# Reading a minibinder interface on an OmpA family protein

The target is an OmpA family protein from Burkholderiales, possibly just one domain of it. The site combines a helical stretch with neighbouring loops, and the binder, a 69-residue minibinder, meets it mainly with two helices.

Target sequence: MEHDIMNPTRKLLVTTLAAMAAGLAGATAMAADFGTRTPDVKELVEALTPPERTRGIAIVGASAATKTNASMQVGFELGSAQVMARDHVKLERLAQALKSETLRDYRYEVIGHTDSTGPLPLNMRLSKERAESVVAYLSKQGVDASRIVADGKGPHELLNKQRPEAAENRRVEVRLIR

Starting binder: MKVSEEDKKIIKELEEILKKLEAIQYALLYILDKYKEDEEMKKLASKALYLSAIIYWMINDEVQRRKRR

This is the structural model for those sequences.
């Protein structure tokens, strides 16, 4: 139901707020899934900022294992890999975040994901082509192309492993490379 | 929740459609590879694959929704 969508958004907001308020944020704010919601620029910057509060020496290995990412469901036009006009705002805000002073010196991978259904070769192709379309859109919005690279992982990195066929696995993820 | 007997029948029929769509998708992937130098065939097969994926997801999403009932 539409009202249950607050759970993913609320989890994200609570995780972000806990990061700012409780000091656990650095450890818990490293994965962000916005689902179908359109995040604002600040939320994207926070999700994509490497955790600098981890203590360097004691946590170097832990920070290397911690992924700094943001994922969201993005709709595509019928019969193509073009992002639907109604979801352009998601990519515009993502571009603004990536161009921000906070993030502009980092590089990111744009990863397409599928659910576990259907032919693997198709899922690999679709996920890659969708990621490429997102990268192309971000480049048009002024993100330096050298900072973003497209990848497709098909069904190999499910968001919800308990429901591998679920629509929420069909998503775009932006992941820090450095 | 429990899946009703009627939902089980509908799911089974939708899953048969999904199997047929997969077969078509594999055939289109084969055509795309076999005629990869033919730009018109590449455009046709790619568009058909994209449309088929949308149909597949629509049907699969309905299957999953009924399984969670």
């Amino acid at each position: 139901m539409e009202h249950d969508i607050m759970n993913p958004t609320r989890k994200l907001l609570v995780t972000t707020l806990a990061a700012m308020a409780a000091g656990l944020a650095g450890a818990t704010a490293m994965a962000a899934d916005f689902g179908t919601r359109t995040p604002d620029v600040k939320e994207l910057v926070e999700a994509l900022t490497p955790p600098e509060r981890t203590r360097g020496i004691a946590i170097v290995g832990a920070s290397a294992a911690t992924k700094t990412n943001a994922s969201m469901q993005v709709g595509f036009e019928l019969g193509s890999a073009q992002v639907m006009a109604r979801d352009h705002v998601k990519l515009e805000r993502l571009a603004q975040a990536l161009k921000s002073e906070t993030l502009r010196d980092y590089r990111y991978e744009v990863i397409g994901h599928t659910d576990s259904t259907g032919p693997l070769p198709l899922n690999m192709r679709l996920s890659k082509e969708r990621a490429e379309s997102v990268v192309a859109y971000l480049s048009k919005q002024g993100v330096d192309a050298s900072r973003i690279v497209a990848d497709g992982k098909g069904p190999h990195e499910l968001l919800n492993k308990q429901r591998p066929e679920a629509a929420e696995n069909r998503r775009v993820e932006v992941r820090l490379i450095r | 929740m429990k899946v009703s007997e009627e939902d089980k029948k509908i799911i089974k029929e939708l899953e048969e459609i999904l199997k047929k769509l997969e077969a078509i998708q594999y055939a289109l992937l084969y055509i795309l590879d076999k005629y990869k130098e033919d730009e018109e065939m590449k455009k046709l097969a790619s568009k058909a694959l994209y449309l088929s994926a949308i149909i597949y997801w629509m049907i699969n999403d309905e299957v999953q929704r009924r399984k969670r009932r």

Every structure and binding outcome here is a computed prediction, and none comes from an experiment. Each variant is built on, and compared with, the best design so far, the incumbent. Substitutions are always in the binder.

## 1. S46→N

S46, on the binder's second helix, only grazes target R125. How does S46→N affect the predicted favourability of binding?

It goes down, and the starting design remains the incumbent. The variant cannot be placed reliably on the target. Asparagine is larger and suits helices poorly, but so faint an original contact does not explain the loss.

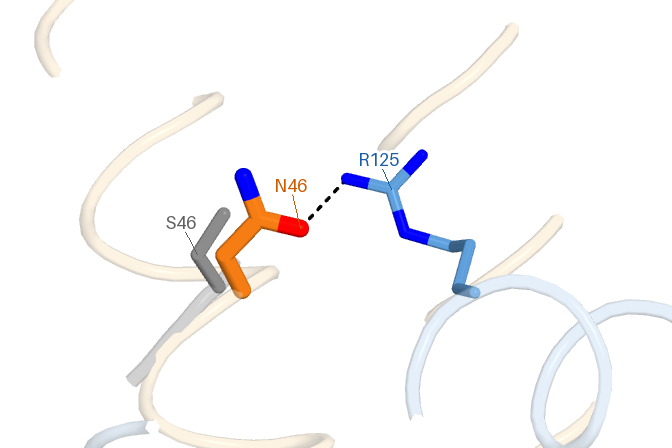
S46→N beside target R125, with the old side chain gray, the new one orange and target residues blue. These views use one predicted model apiece and draw its polar contacts as dashes; some don't hold up in repeat predictions, and the text doesn't count them.

## 2. E22→W + Y50→D

E22, on the first helix, touches target G118. Y50, on the second, covers target G79, S80, A81, L126 and E129. Does this pair weaken or strengthen the predicted association?

It weakens it, and is dropped. No dependable pose emerges. Aspartate would cover less surface and bring negative charge near E129, while tryptophan may crowd G118; either could be responsible.

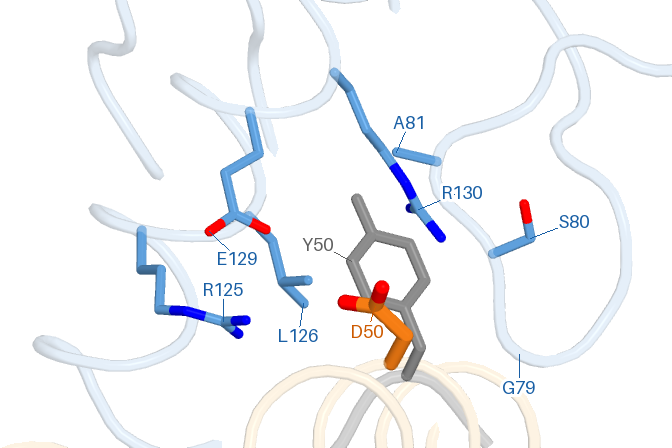
Y50→D among target G79, S80, A81, L126 and E129.

## 3. Q25→L + Y56→W

Q25, on the first helix, rests against target P119 and L122. Y56, on the second, lies along target T117 and G118, hydrogen-bonding to the G118 backbone. Before we order Q25→L + Y56→W, should we expect it to hurt binding?

Yes, predicted binding suffers badly, and the incumbent stays. The variant's position is uncertain. Leucine removes a polar amide and tryptophan replaces a hydroxyl-bearing ring with a bulkier one, but their effects cannot be separated.

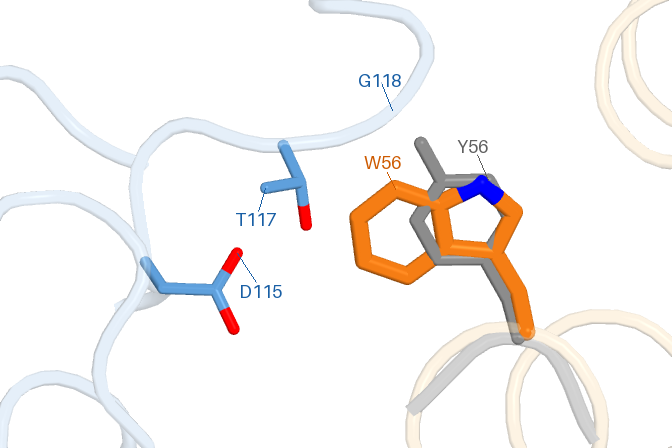
Y56→W near target D115, T117 and G118, with the variant laid onto the earlier design's pose.

## 4. L29→Q + I54→V

L29, on the first helix, sits against target P121 and L122, while I54, on the second, meets target L78. After these substitutions, does predicted binding go down?

Yes, steeply, so neither is kept. There is no trustworthy arrangement to inspect. One substitution adds polarity at a hydrophobic patch and the other shortens a side chain, so poorer packing is a plausible cause.

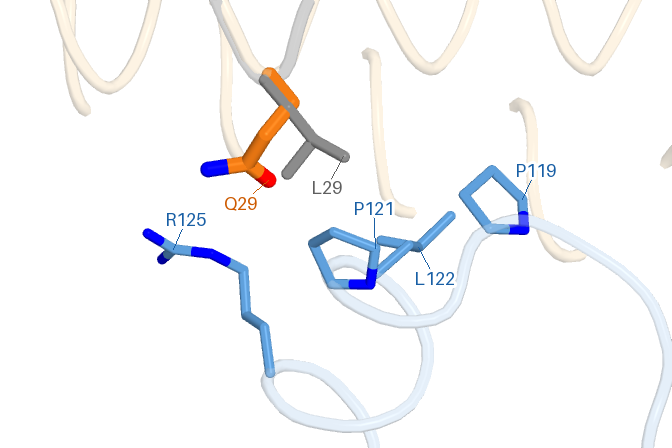
L29→Q near target P119, P121, L122 and R125, with the variant laid onto the earlier design's pose.

## 5. Y26→I

Y26, on the first helix, leans on target P119. What does Y26→I do to the computed favourability of binding?

It lowers it, and tyrosine stays. The binding geometry becomes unclear. Aromatic rings stack well against proline, and a branched aliphatic side chain probably cannot offer the same flat face.

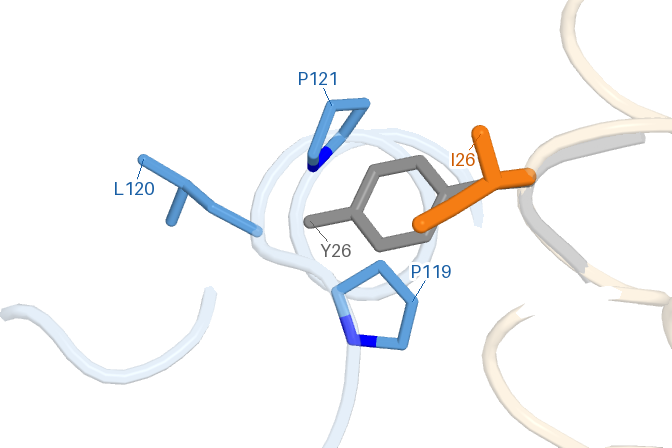
Y26→I next to target P119, L120 and P121.

## 6. L29→I

Binder L29 contacts the hydrophobic pair P121 and L122 on the target. Does its isomer, isoleucine, weaken or strengthen the modelled association?

It weakens it greatly, leaving the incumbent unchanged. The complex is not predicted with confidence. Both residues are hydrophobic and equal in size, so shape probably matters: isoleucine branches nearer the backbone, which may spoil the fit or strain the helix.

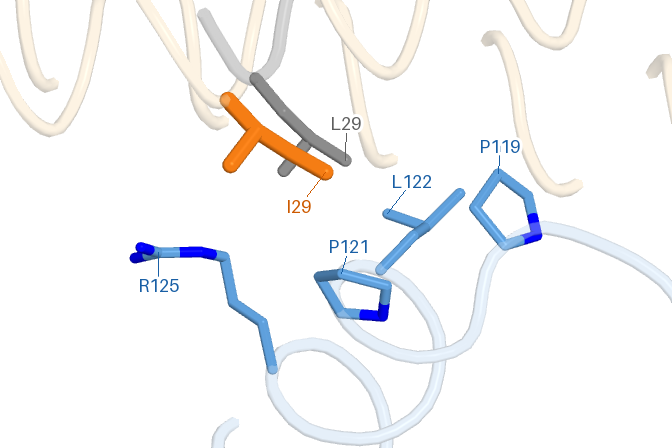
L29→I facing target P119, P121, L122 and R125.

## 7. E22→A + D61→E

Binder E22 touches target G118, and D61, on the second helix, forms a salt bridge with target R170. Would we expect E22→A + D61→E to hurt binding?

Yes, predicted binding falls sharply, and the pair is discarded. No reliable placement is found. Alanine may lose the loop contact, or the longer glutamate may misalign the salt bridge despite keeping its charge.

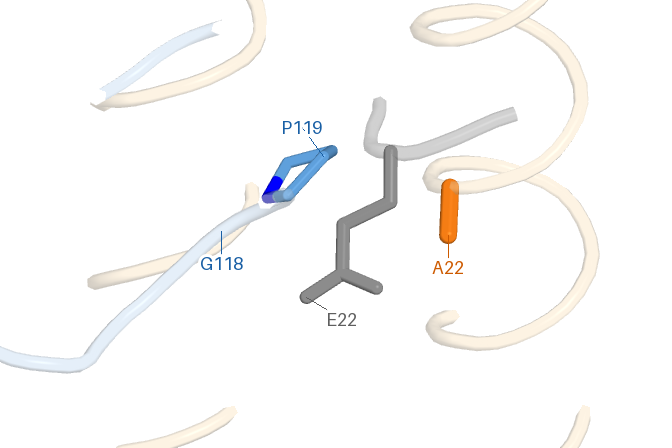
E22→A beside target G118 and P119.

## 8. Y50→H + W57→H

Binder Y50 spans the target's G79–A81 loop, L126 and E129. W57, further along the second helix, contacts target L126, R130 and R170. With histidine at both positions, does predicted binding go down?

No, it rises greatly, and this variant becomes the incumbent. H50 keeps the loop and L126 contacts and hydrogen-bonds to E129 and the S80 backbone. H57 touches only R170, and binder K47 now reaches target G79. Smaller, polar rings may suit this partly charged surface, although neither substitution can be credited alone.

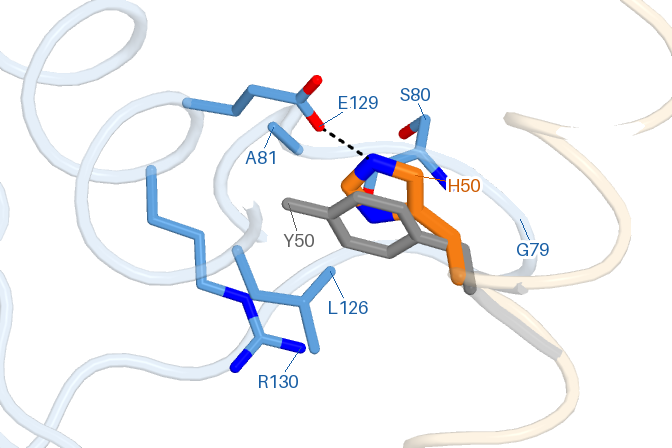
Y50→H among target G79, S80, A81, L126 and E129.

## 9. Q25→W + H50→Q

Binder Q25 lies against target P119 and L122, and H50 hydrogen-bonds to target S80 and E129. How does this pair affect the predicted favourability of binding?

It drops a long way, so the incumbent holds. The variant has no well-defined pose. Tryptophan may be too large at 25, or flexible glutamine may fail to reproduce the histidine ring's geometry.

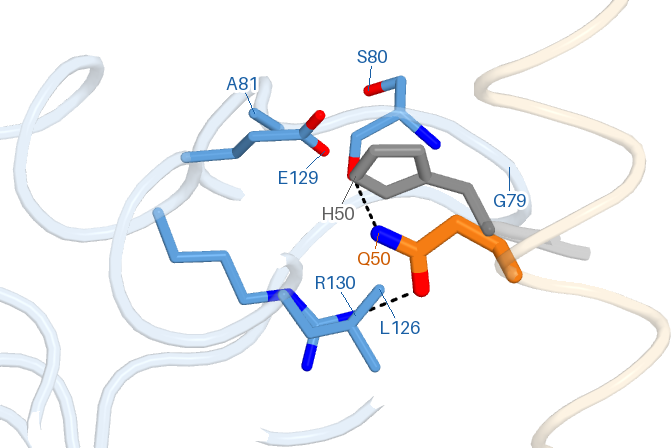
H50→Q near target G79, S80, A81, L126 and E129.

## 10. Q25→L + Y26→I

Binder Q25 meets target P119 and L122, while Y26 now touches both P119 and P121. Do two aliphatic replacements weaken or strengthen the predicted association?

They weaken it severely and are rejected. The docking is again uncertain. Y26→I was unfavourable alone, so losing the ring probably contributes, while leucine's share is unknown.

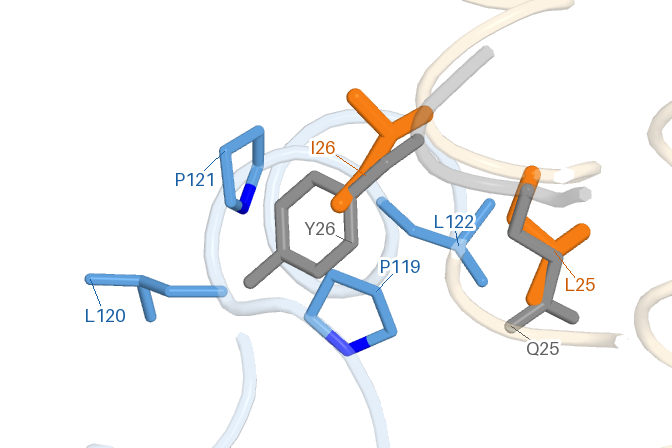
Q25→L + Y26→I against target P119, L120, P121 and L122.

## 11. E22→V

In the incumbent, E22 contacts target G118 and P119. Before ordering E22→V, should we expect binding to suffer?

Yes, the predicted loss is large, and glutamate stays. V22 touches only P119. On the other helix, binder N60 loses its contact with target T117 and its hydrogen bond to the E165 backbone. The shorter, branched side chain may shift how the binder sits, with effects well beyond position 22.

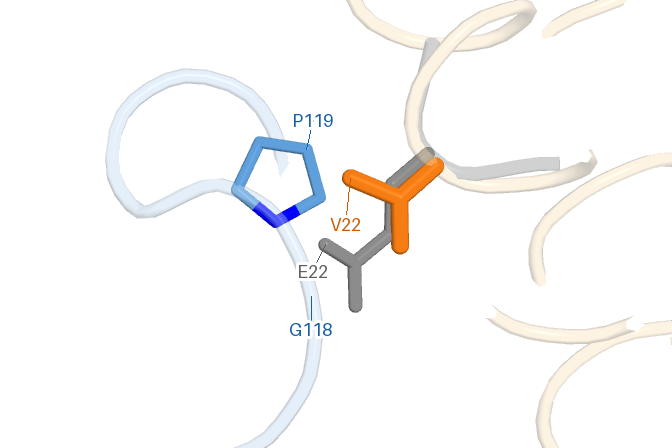
E22→V beside target G118 and P119.

## 12. R68→Y

R68, in the binder's tail loop, touches target R163, placing like charges together. After R68→Y, does predicted binding go down?

No, it goes up, giving a new incumbent. Y68 keeps the contact with R163. The likely gain is relief of repulsion, with an aromatic ring that can lie favourably against arginine.

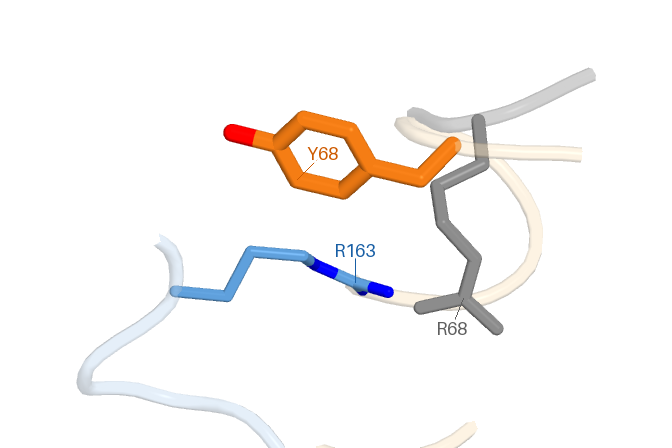
R68→Y next to target R163.

## 13. Q25→E + Y68→D

Binder Q25 contacts target P119 and L122, and Y68 rests on target R163. How do two acidic replacements affect the computed favourability of binding?

It falls steeply, and neither is carried forward. Yet E25 keeps the same neighbours and D68 forms a salt bridge with R163, so the contacts alone do not explain the result. Placing charge against a hydrophobic patch, or losing the tyrosine ring, may cost more than an exposed salt bridge returns.

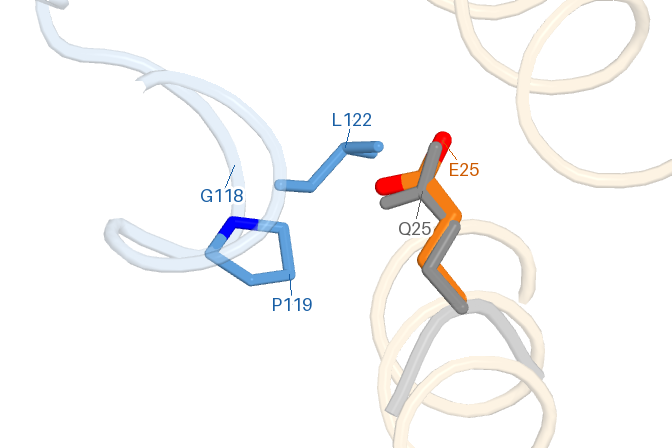
Q25→E near target G118, P119 and L122.

## 14. I54→D + Y56→M

Binder I54 touches target L78. Y56 contacts target T117 and G118 and hydrogen-bonds to the G118 backbone. Does this pair weaken or strengthen the predicted association?

It strengthens it, and becomes the incumbent. D54 still touches L78 and adds a hydrogen bond to the G79 backbone. M56 contacts only T117, to which binder N60 now hydrogen-bonds. Meanwhile binder E22, H50 and L51 lose contact with target G118, L126 and L78, respectively. The new polar bonds may outweigh the lost interactions, but the credit belongs to the pair.

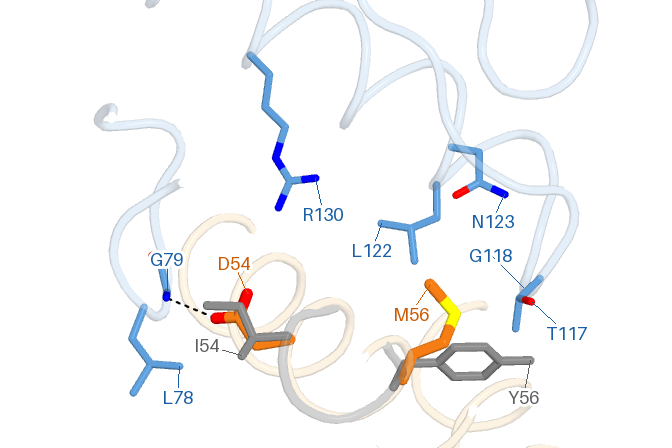
I54→D + Y56→M with target L78, G79, T117, G118 and R130.

## 15. H57→W + Y68→R

Binder H57 touches target R170, and Y68 touches target R163. Is restoring both original residues expected to hurt binding?

Yes, predicted binding suffers, and the incumbent stands. W57 reaches L126, R130 and R170. Binder H50 regains L126 and bonds to the S80 backbone, and D54 forms a salt bridge with target R130. However, R68 again puts positive charge beside R163. Variant 12 makes that repulsion a likely contributor, while tryptophan's own effect remains unresolved.

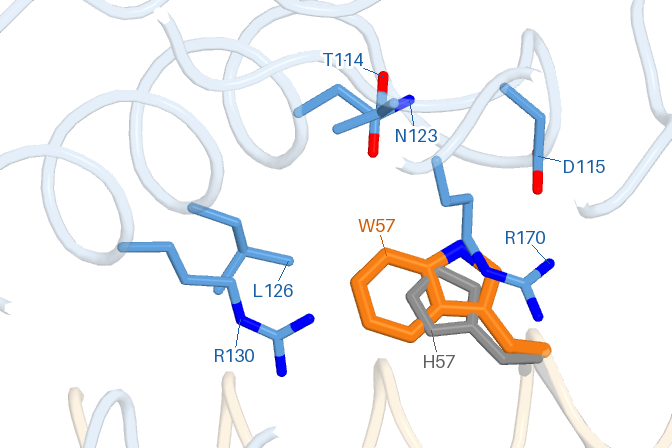
H57→W among target D115, N123, L126, R130 and R170.

## What the predictions favor

The best design is variant 14, carrying Y50→H + I54→D + Y56→M + W57→H + R68→Y. Its interface is confidently modelled, and its predicted binding is far better than that of the starting design.

Final binder: MKVSEEDKKIIKELEEILKKLEAIQYALLYILDKYKEDEEMKKLASKALHLSADIMHMINDEVQRRKYR

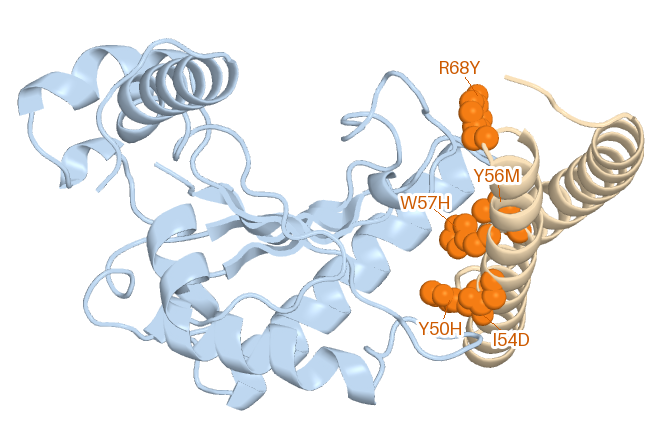
The final complex, with the target pale blue, the binder pale orange and side chains that differ from the start as orange spheres.

Against target P119, P121 and L122, the predictions favor keeping the first helix intact: long, polar E22, aromatic Y26 and leucine at 29. Q25 is also worth keeping, though it was only ever changed alongside another residue. Binder L32, L49 and A53 add packing against target R125, L122 and L126, respectively.

On the second helix, they favor well-placed polar groups: H50 bonding to target E129, D54 to the G79 backbone, N60 to T117 and the E165 backbone, and D61 pairing with R170. Histidine at 57 and methionine at 56 replace larger rings, each supported only as part of a pair. Beside target R163, neutral aromatic Y68 is preferred.

The predictions argue against positive charge at 68, asparagine at 46, and valine or isoleucine in place of E22, Y26 or L29. They also caution against trusting a change merely because it looks conservative or adds a salt bridge.